# Side-chain swaps in a minibinder against a bacterial DUF1851 protein

The starting design was an 85-residue helical minibinder, and its target was a bacterial DUF1851 domain-containing protein, possibly just one domain of it. Every statement about binding traces back to a computed assessment of the interface, and the structures were likewise modelled, not measured.

Target sequence: MEEDEDFALFIESFGEATEHDPVPETSFSKWTGILPESLLSYWRRDGWANYGNGRLWTVNPEDYDGLMRAWLAGTPFTQIDTYHVFARSGFGRLYLCGEASGAGLNIDPVSSEVFALQNCLRPKSLARQDGGIKAFFACAELDDFDLMDGDEELLFDRAVNTCGNLLADEMFGFEPALVCGGEITIENVRKLKIQPHLHMLREFATPAFPRYAIDVKPLARK

Starting binder: MKRKEIEKLAEDLVNNMIYKLGGPFPREEAKEIVEAFVDNGDPSVFRKQVFRFLRDNGKDPSHEIKAEVYLEMSDLISDIKERRR

Backbone model:
Amino acid sequence: MEEDEDFALFIESFGEATEHDPVPETSFSKWTGILPESLLSYWRRDGWANYGNGRLWTVNPEDYDGLMRAWLAGTPFTQIDTYHVFARSGFGRLYLCGEASGAGLNIDPVSSEVFALQNCLRPKSLARQDGGIKAFFACAELDDFDLMDGDEELLFDRAVNTCGNLLADEMFGFEPALVCGGEITIENVRKLKIQPHLHMLREFATPAFPRYAIDVKPLARK
Amino acid sequence: MKRKEIEKLAEDLVNNMIYKLGGPFPREEAKEIVEAFVDNGDPSVFRKQVFRFLRDNGKDPSHEIKAEVYLEMSDLISDIKERRR
């Protein structure tokens, strides 16, 4: 099967997937017409997969419904769209795709934030949503899914060296957590089970909603 | 593709970047980026040139902003390809 040009850029940067969880046909039947076709094509290529040695994972959205609902509860986003988690980072950031708005809503458990560019909250055509998924992967760089410590040194590879590789149900988190006064430093990094850890972090703080001032207008074309 | 059409598309790219990210951008470099794409059509080169252009002009966009810029560039690329037919 031919790889699209946008995903090819992602693979050039991240390398081929190192783990594959094959997607059952019942999932394709469920999500056809709901999630963008580009995302489903990536599921056909690699399954739910690990990229960049655990930096970025595509995931079964059904596995994350409960966690996502916990993080979005009481936020305005529940009135904007119906969201599904399609990816997560090694540090536990969740990437959401809205059924009407496409990709662009993010949950950052490290900083206890839920955020989107304002343009990403608006309804979009299916073609535009498809392009958004392609763009998510095509423009991604390894450091986009990493964190810097106080000395501006990247953490992910150091976390792997200290704590070992991540499994599909694992993440790197911080003890003590930032919401409890912890710091982003290699000494505080732990390998943790992603689901229980993110549920616990949600119970410790109400997420902030930083506003982005940037509004994207379409290019004028005649 | 006519030279005036290339200049128009380059100006649209620059104006979108000013709108999204603020600040002035060198227009001659933006024109060169569009002309190179029109001539060779390589999305990898185009993406790298645009993101280098952003960094060289004091911008360090987040992944979220890069994805939005990439999507707008993809629409522009599609329009250029449709007009070349």

The binder sat mainly on its helix 4. Its H63, K66, A67 and Y70 lay against the target's stretch from A135 to F145, with Y70 also reaching target D6 and L9. Binder E64, I65 and E68 met a neighbouring patch around target L117, while L71, E72 and D75 gathered around target R128. From helix 3, F51 touched target C139 and R55 paired with target E141.

Each variant was made from the best design so far, called the baseline, and compared with it.

## K66→S

The binder was modified through K66→S, and its predicted affinity held steady. The lysine had rested on target C139 and formed salt bridges with target E141 and D144. Serine kept only the C139 contact, and the pose shifted, separating binder H63 from target F145. The bridges therefore seemed dispensable here, at least with a small replacement. The baseline stayed unchanged.

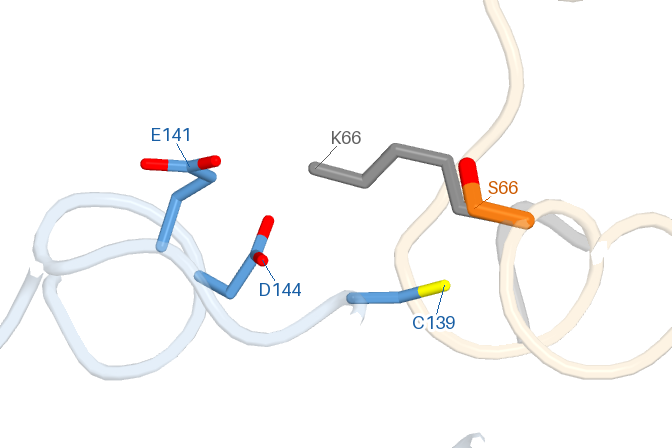
K66→S beside target C139, E141 and D144, with the old side chain gray, the new one orange and target residues blue. Only one of the repeated predictions is pictured each time, with dashes for its possible hydrogen bonds; some don't hold up in repeat predictions, and the text doesn't count them.

## E68→V

With E68→V, modelled binding came out about equal to the baseline. The glutamate had hydrogen-bonded to target N119 and lain against L117 and C120. In a shifted pose, the shorter valine only grazed these residues, suggesting that those contacts contributed little overall. The swap was not kept.

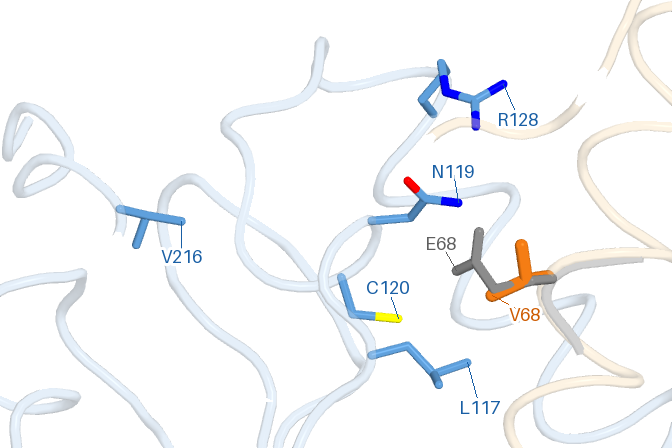
E68→V with target L117, N119, C120, R128 and V216.

## A67→F

Introduced into the baseline, A67→F impaired predicted binding. Alanine had fitted against target A135, while phenylalanine also reached A103, G104, C120, G132 and F136. The binder moved, making new contacts through R47, K48 and K66, but its E64 and I65 left target L117 and its Y70 no longer packed against target D6. The ring probably needed more room than the site offered.

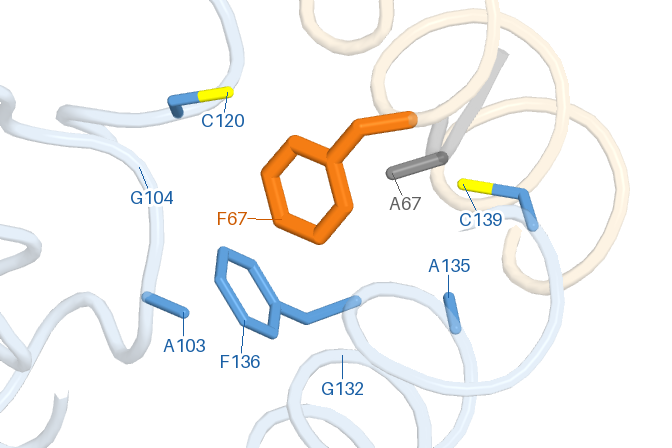
A67→F among target A103, G104, C120, G132, A135, F136 and C139.

## Y19→R

Y19→R altered helix 1, and the binder's predicted affinity rose. Tyrosine had only brushed target V216 and K217, and arginine made no lasting target contact. As the pose shifted, binder R47 gained a salt bridge to target E5, while binder H63 left target C139 and binder E72 lost its bridge to target R128. Any benefit appeared indirect, perhaps through positioning or added positive charge near an acidic target. This variant became the baseline.

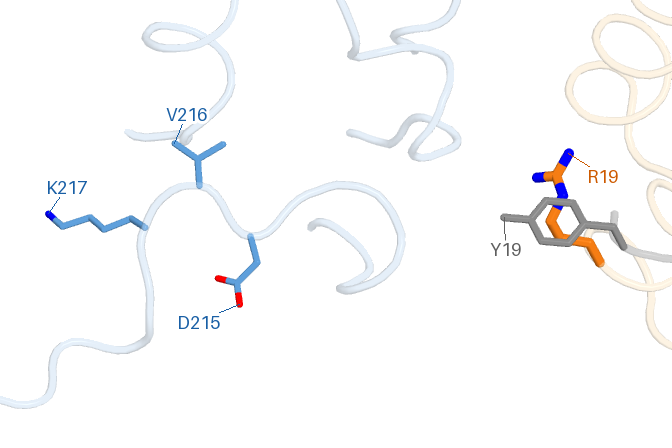
Y19→R near target D215, V216 and K217.

## K20→N

With K20→N, computed binding was weaker than for the baseline. Neither side chain held a steady contact with the target. Binder R47 lost its bridge to target E5, while H63 regained target C139 and E72 regained target R128. These indirect changes did not clearly explain the decline, and the lysine stayed.

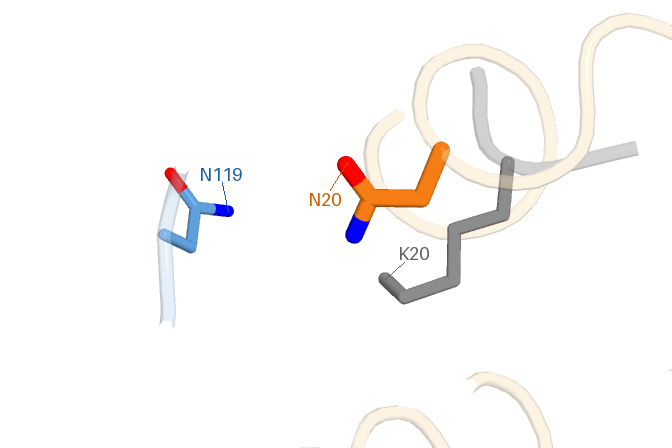
K20→N near target N119.

## K66→H

Placed in the baseline, K66→H sharply impaired predicted binding. Histidine stayed on target C139 but made neither salt bridge to E141 or D144. The pose shifted, and among other changes binder H63 left target F145 and binder R47 left target E5. Serine had shed the same bridges harmlessly, though before Y19→R, so the ring's shape or the changed background may have mattered.

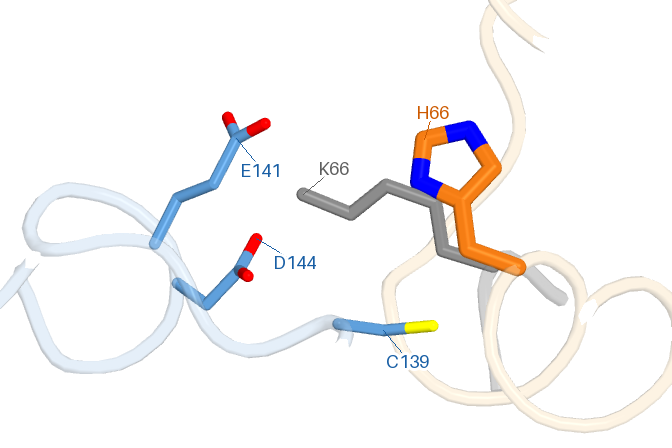
K66→H beside target C139, E141 and D144.

## F51→V

The binder was changed by F51→V, and its predicted affinity fell steeply. Phenylalanine had leaned on target C139 from helix 3, whereas valine scarcely reached A138. The pose shifted, and new contacts from binder R55, H63 and E68 did not compensate. Removing a large ring may have loosened the support behind the binding helix.

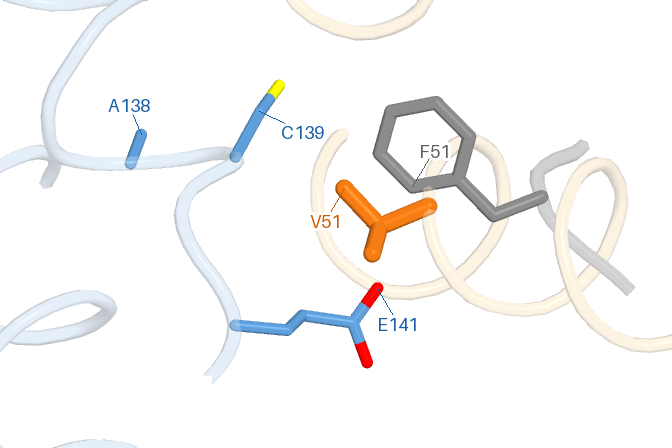
F51→V near target A138, C139 and E141.

## D75→W

With D75→W, predicted binding came out below the baseline. Aspartate had formed a salt bridge with target R128, and tryptophan instead lay against A127 and R128. In the shifted pose, binder E72 took up a bridge to R128, but binder Y70 lost target L9. A small acid appeared to suit this charged spot better than a bulky aromatic.

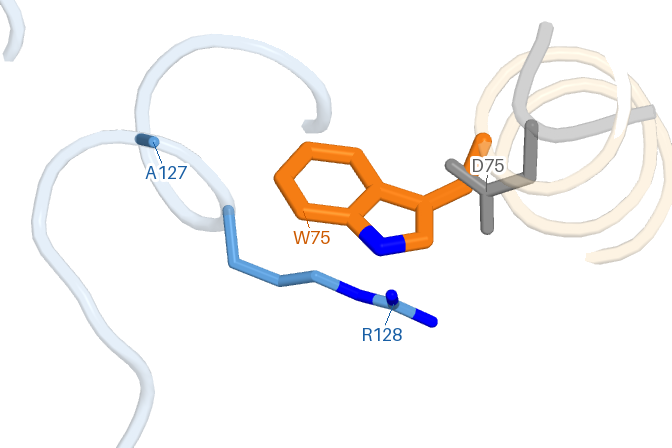
D75→W against target A127 and R128.

## K66→L

Swapped into the baseline, K66→L weakened modelled binding. Leucine preserved the contact with target C139 but could not pair with E141 or D144. The binder shifted, its F51 leaving target C139, its H63 leaving target F145, and its K20 approaching the like-charged target R128. A branched hydrophobic group was probably a poor fit beside two acids.

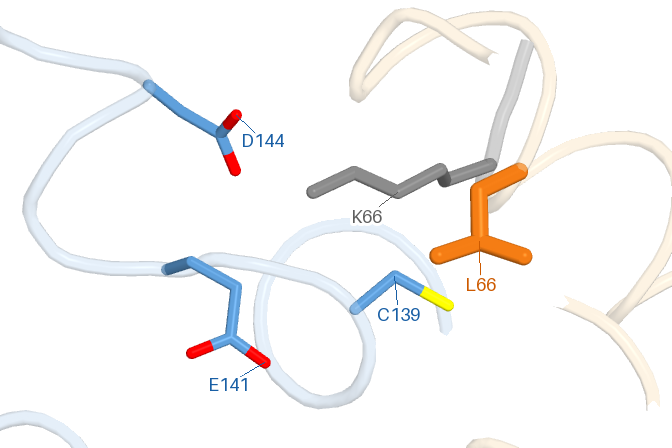
K66→L beside target C139, E141 and D144.

## Y70→I

Y70→I was made in helix 4, and predicted affinity dropped a long way. Tyrosine had hydrogen-bonded to target D6 and nestled against D6, L9, A135, A138 and C139. Isoleucine merely skimmed C139, and the pose moved. The ring and hydroxyl together had spanned two separate stretches of the target chain, which a shorter aliphatic side chain apparently could not do.

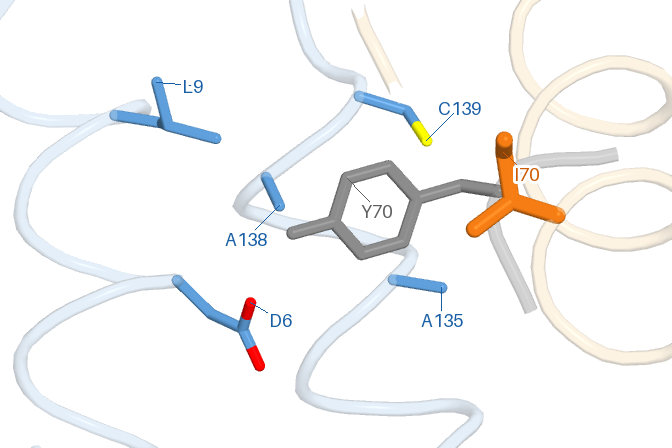
Y70→I with target D6, L9, A135, A138 and C139.

## F51→I

With F51→I, computed binding fell short of the baseline. Isoleucine still touched target C139, but the pose shifted, bringing binder P24 and F25 onto target P218 and L219 and binder K20 near target R128. The loss was smaller than with valine, consistent with a preference for hydrophobic bulk at this position.

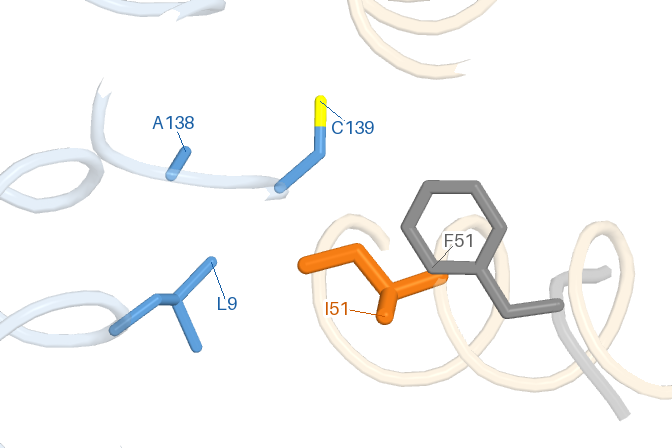
F51→I near target L9, A138 and C139.

## E64→Q

Applied to the baseline, E64→Q severely impaired predicted binding. Glutamate had formed a salt bridge with target R93 and a hydrogen bond with N106, while lying against F115 and L117. Glutamine kept only L117 of these, turning to C120 and the G104 backbone. Because the two side chains are nearly the same size, the result pointed to the carboxylate as the important feature.

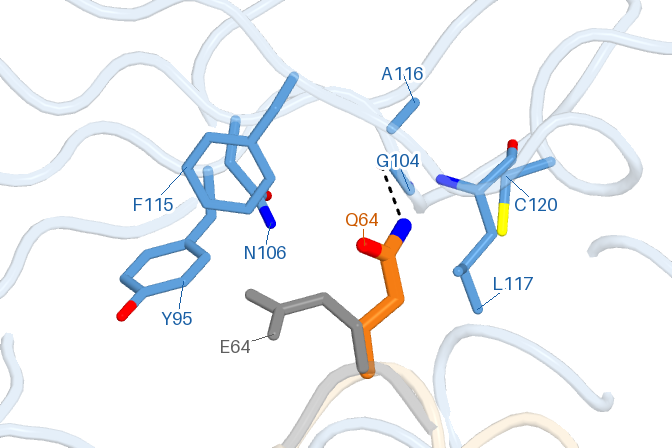
E64→Q among target Y95, G104, N106, F115, A116, L117 and C120.

## R47→K

The binder was modified through R47→K, and its predicted affinity fell. Arginine had bridged to target E5, while lysine found no stable partner despite carrying the same charge. Arginine's longer reach and broader head group may have helped in this pose. New bridges from binder E68 and E72 to target R128 did not offset the change.

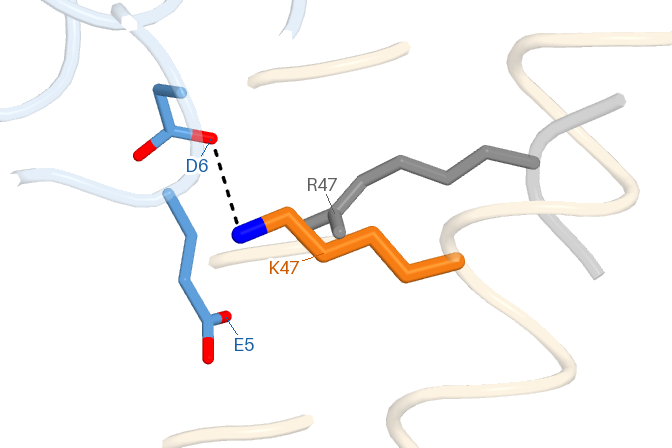
R47→K near target E5 and D6.

## E64→K

With E64→K, modelled binding came out weaker than for the baseline. Lysine kept the packing on target F115 and L117 and bonded to the G104 backbone, but lost R93 and N106. The pose shifted, and binder R47, H63 and Y70 each lost a contact. This again suggested a need for an acid. Why charge reversal cost less than glutamine was unclear, though retaining F115 may have helped.

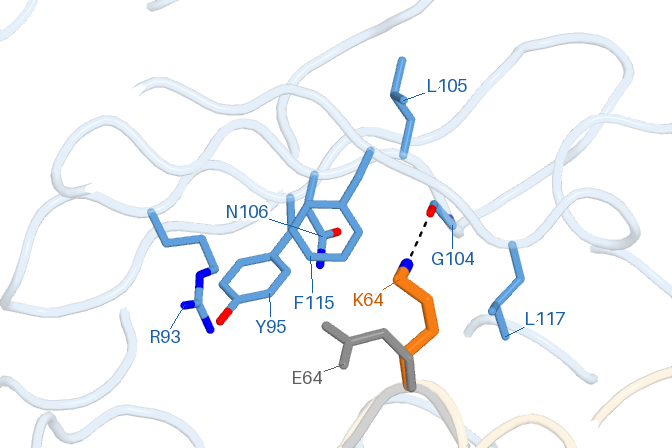
E64→K among target R93, Y95, G104, L105, N106, F115 and L117.

## K66→W

Put into the baseline, K66→W greatly reduced predicted binding. Tryptophan touched target C139 without bridging to E141 or D144, and the pose shifted, with binder H63 trading target F145 for C139. All the replacements at this position had lost the bridges and that F145 contact, so those losses alone could not explain their differing outcomes. The two rings fared worst, hinting at a shape constraint.

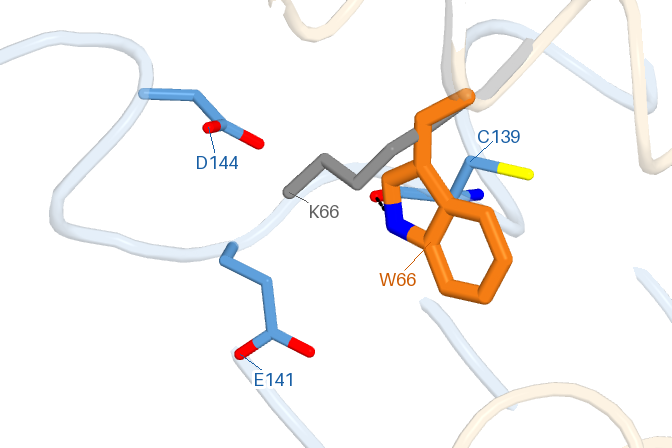
K66→W beside target C139, E141 and D144.

## H63→P

H63→P was introduced, and the binder's predicted affinity fell sharply. Histidine had hydrogen-bonded to the backbone of target F136 and sat against F136, A140, D144 and F145. Proline retained only D144. With no side-chain donor and little reach, it probably left this niche largely unfilled.

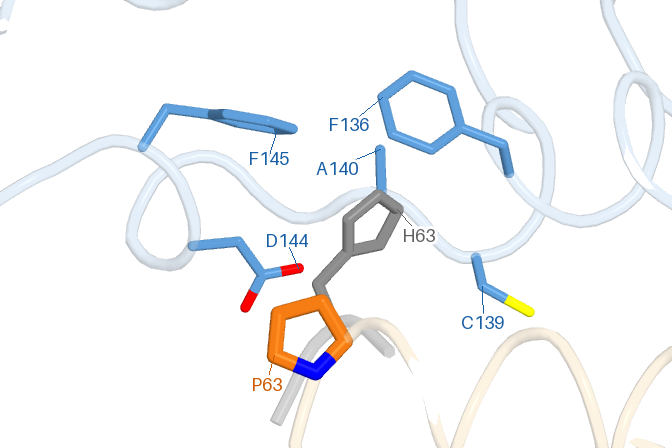
H63→P with target F136, C139, A140, D144 and F145.

## L71→P

With L71→P, predicted binding came out stronger than for the baseline. Leucine had rested on target R128 and G131, whereas proline settled against A135. Binder H63 regained target C139 and binder K66 bonded to that residue's backbone, although binder R47 lost target E5 and binder F51 lost C139. Proline usually strains a helix, but here its compact ring or a local bend may have seated helix 4 more snugly. The swap was kept.

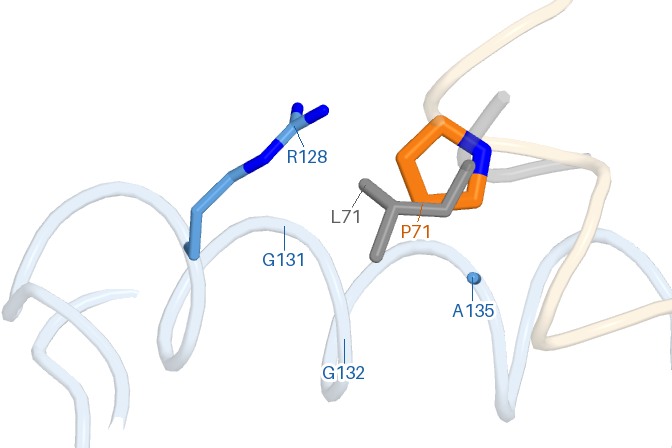
L71→P near target R128, G131, G132 and A135.

## The resulting design and the target's preferences

The best design carried Y19→R/L71→P. Its interface was modelled confidently, and its predicted binding was far better than the starting design's.

Final binder: MKRKEIEKLAEDLVNNMIRKLGGPFPREEAKEIVEAFVDNGDPSVFRKQVFRFLRDNGKDPSHEIKAEVYPEMSDLISDIKERRR

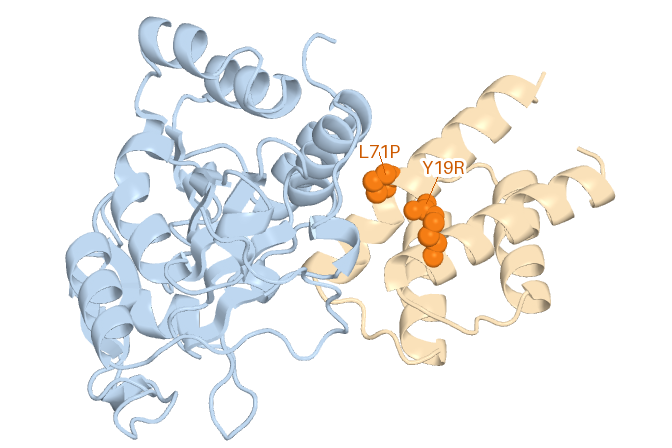
The whole final complex, with the target pale blue, the binder pale orange and the side chains that differ from the start as orange spheres.

The predictions favored an interface carried by three residues of helix 4: a histidine at 63 to bond to the backbone of target F136 and pack beside F145, a glutamate at 64 for target R93 and N106, and a tyrosine at 70 linking target D6 and L9 to A135, A138 and C139. Facing target A135, they favored compact side chains, alanine at 67 and proline at 71. Lysine suited position 66 beside target E141 and D144, although serine was tolerated in the starting design, as was valine at 68.

Beyond this core, the predictions preferred arginine at 19 and 47, lysine at 20, phenylalanine at 51 and aspartate at 75. None of these made a steady favorable target contact in the final model, so their value may be indirect. The changes to avoid were added bulk at 67 or 75, rings or leucine at 66, smaller hydrophobic residues at 51 or 70, proline at 63, and loss of the acid at 64.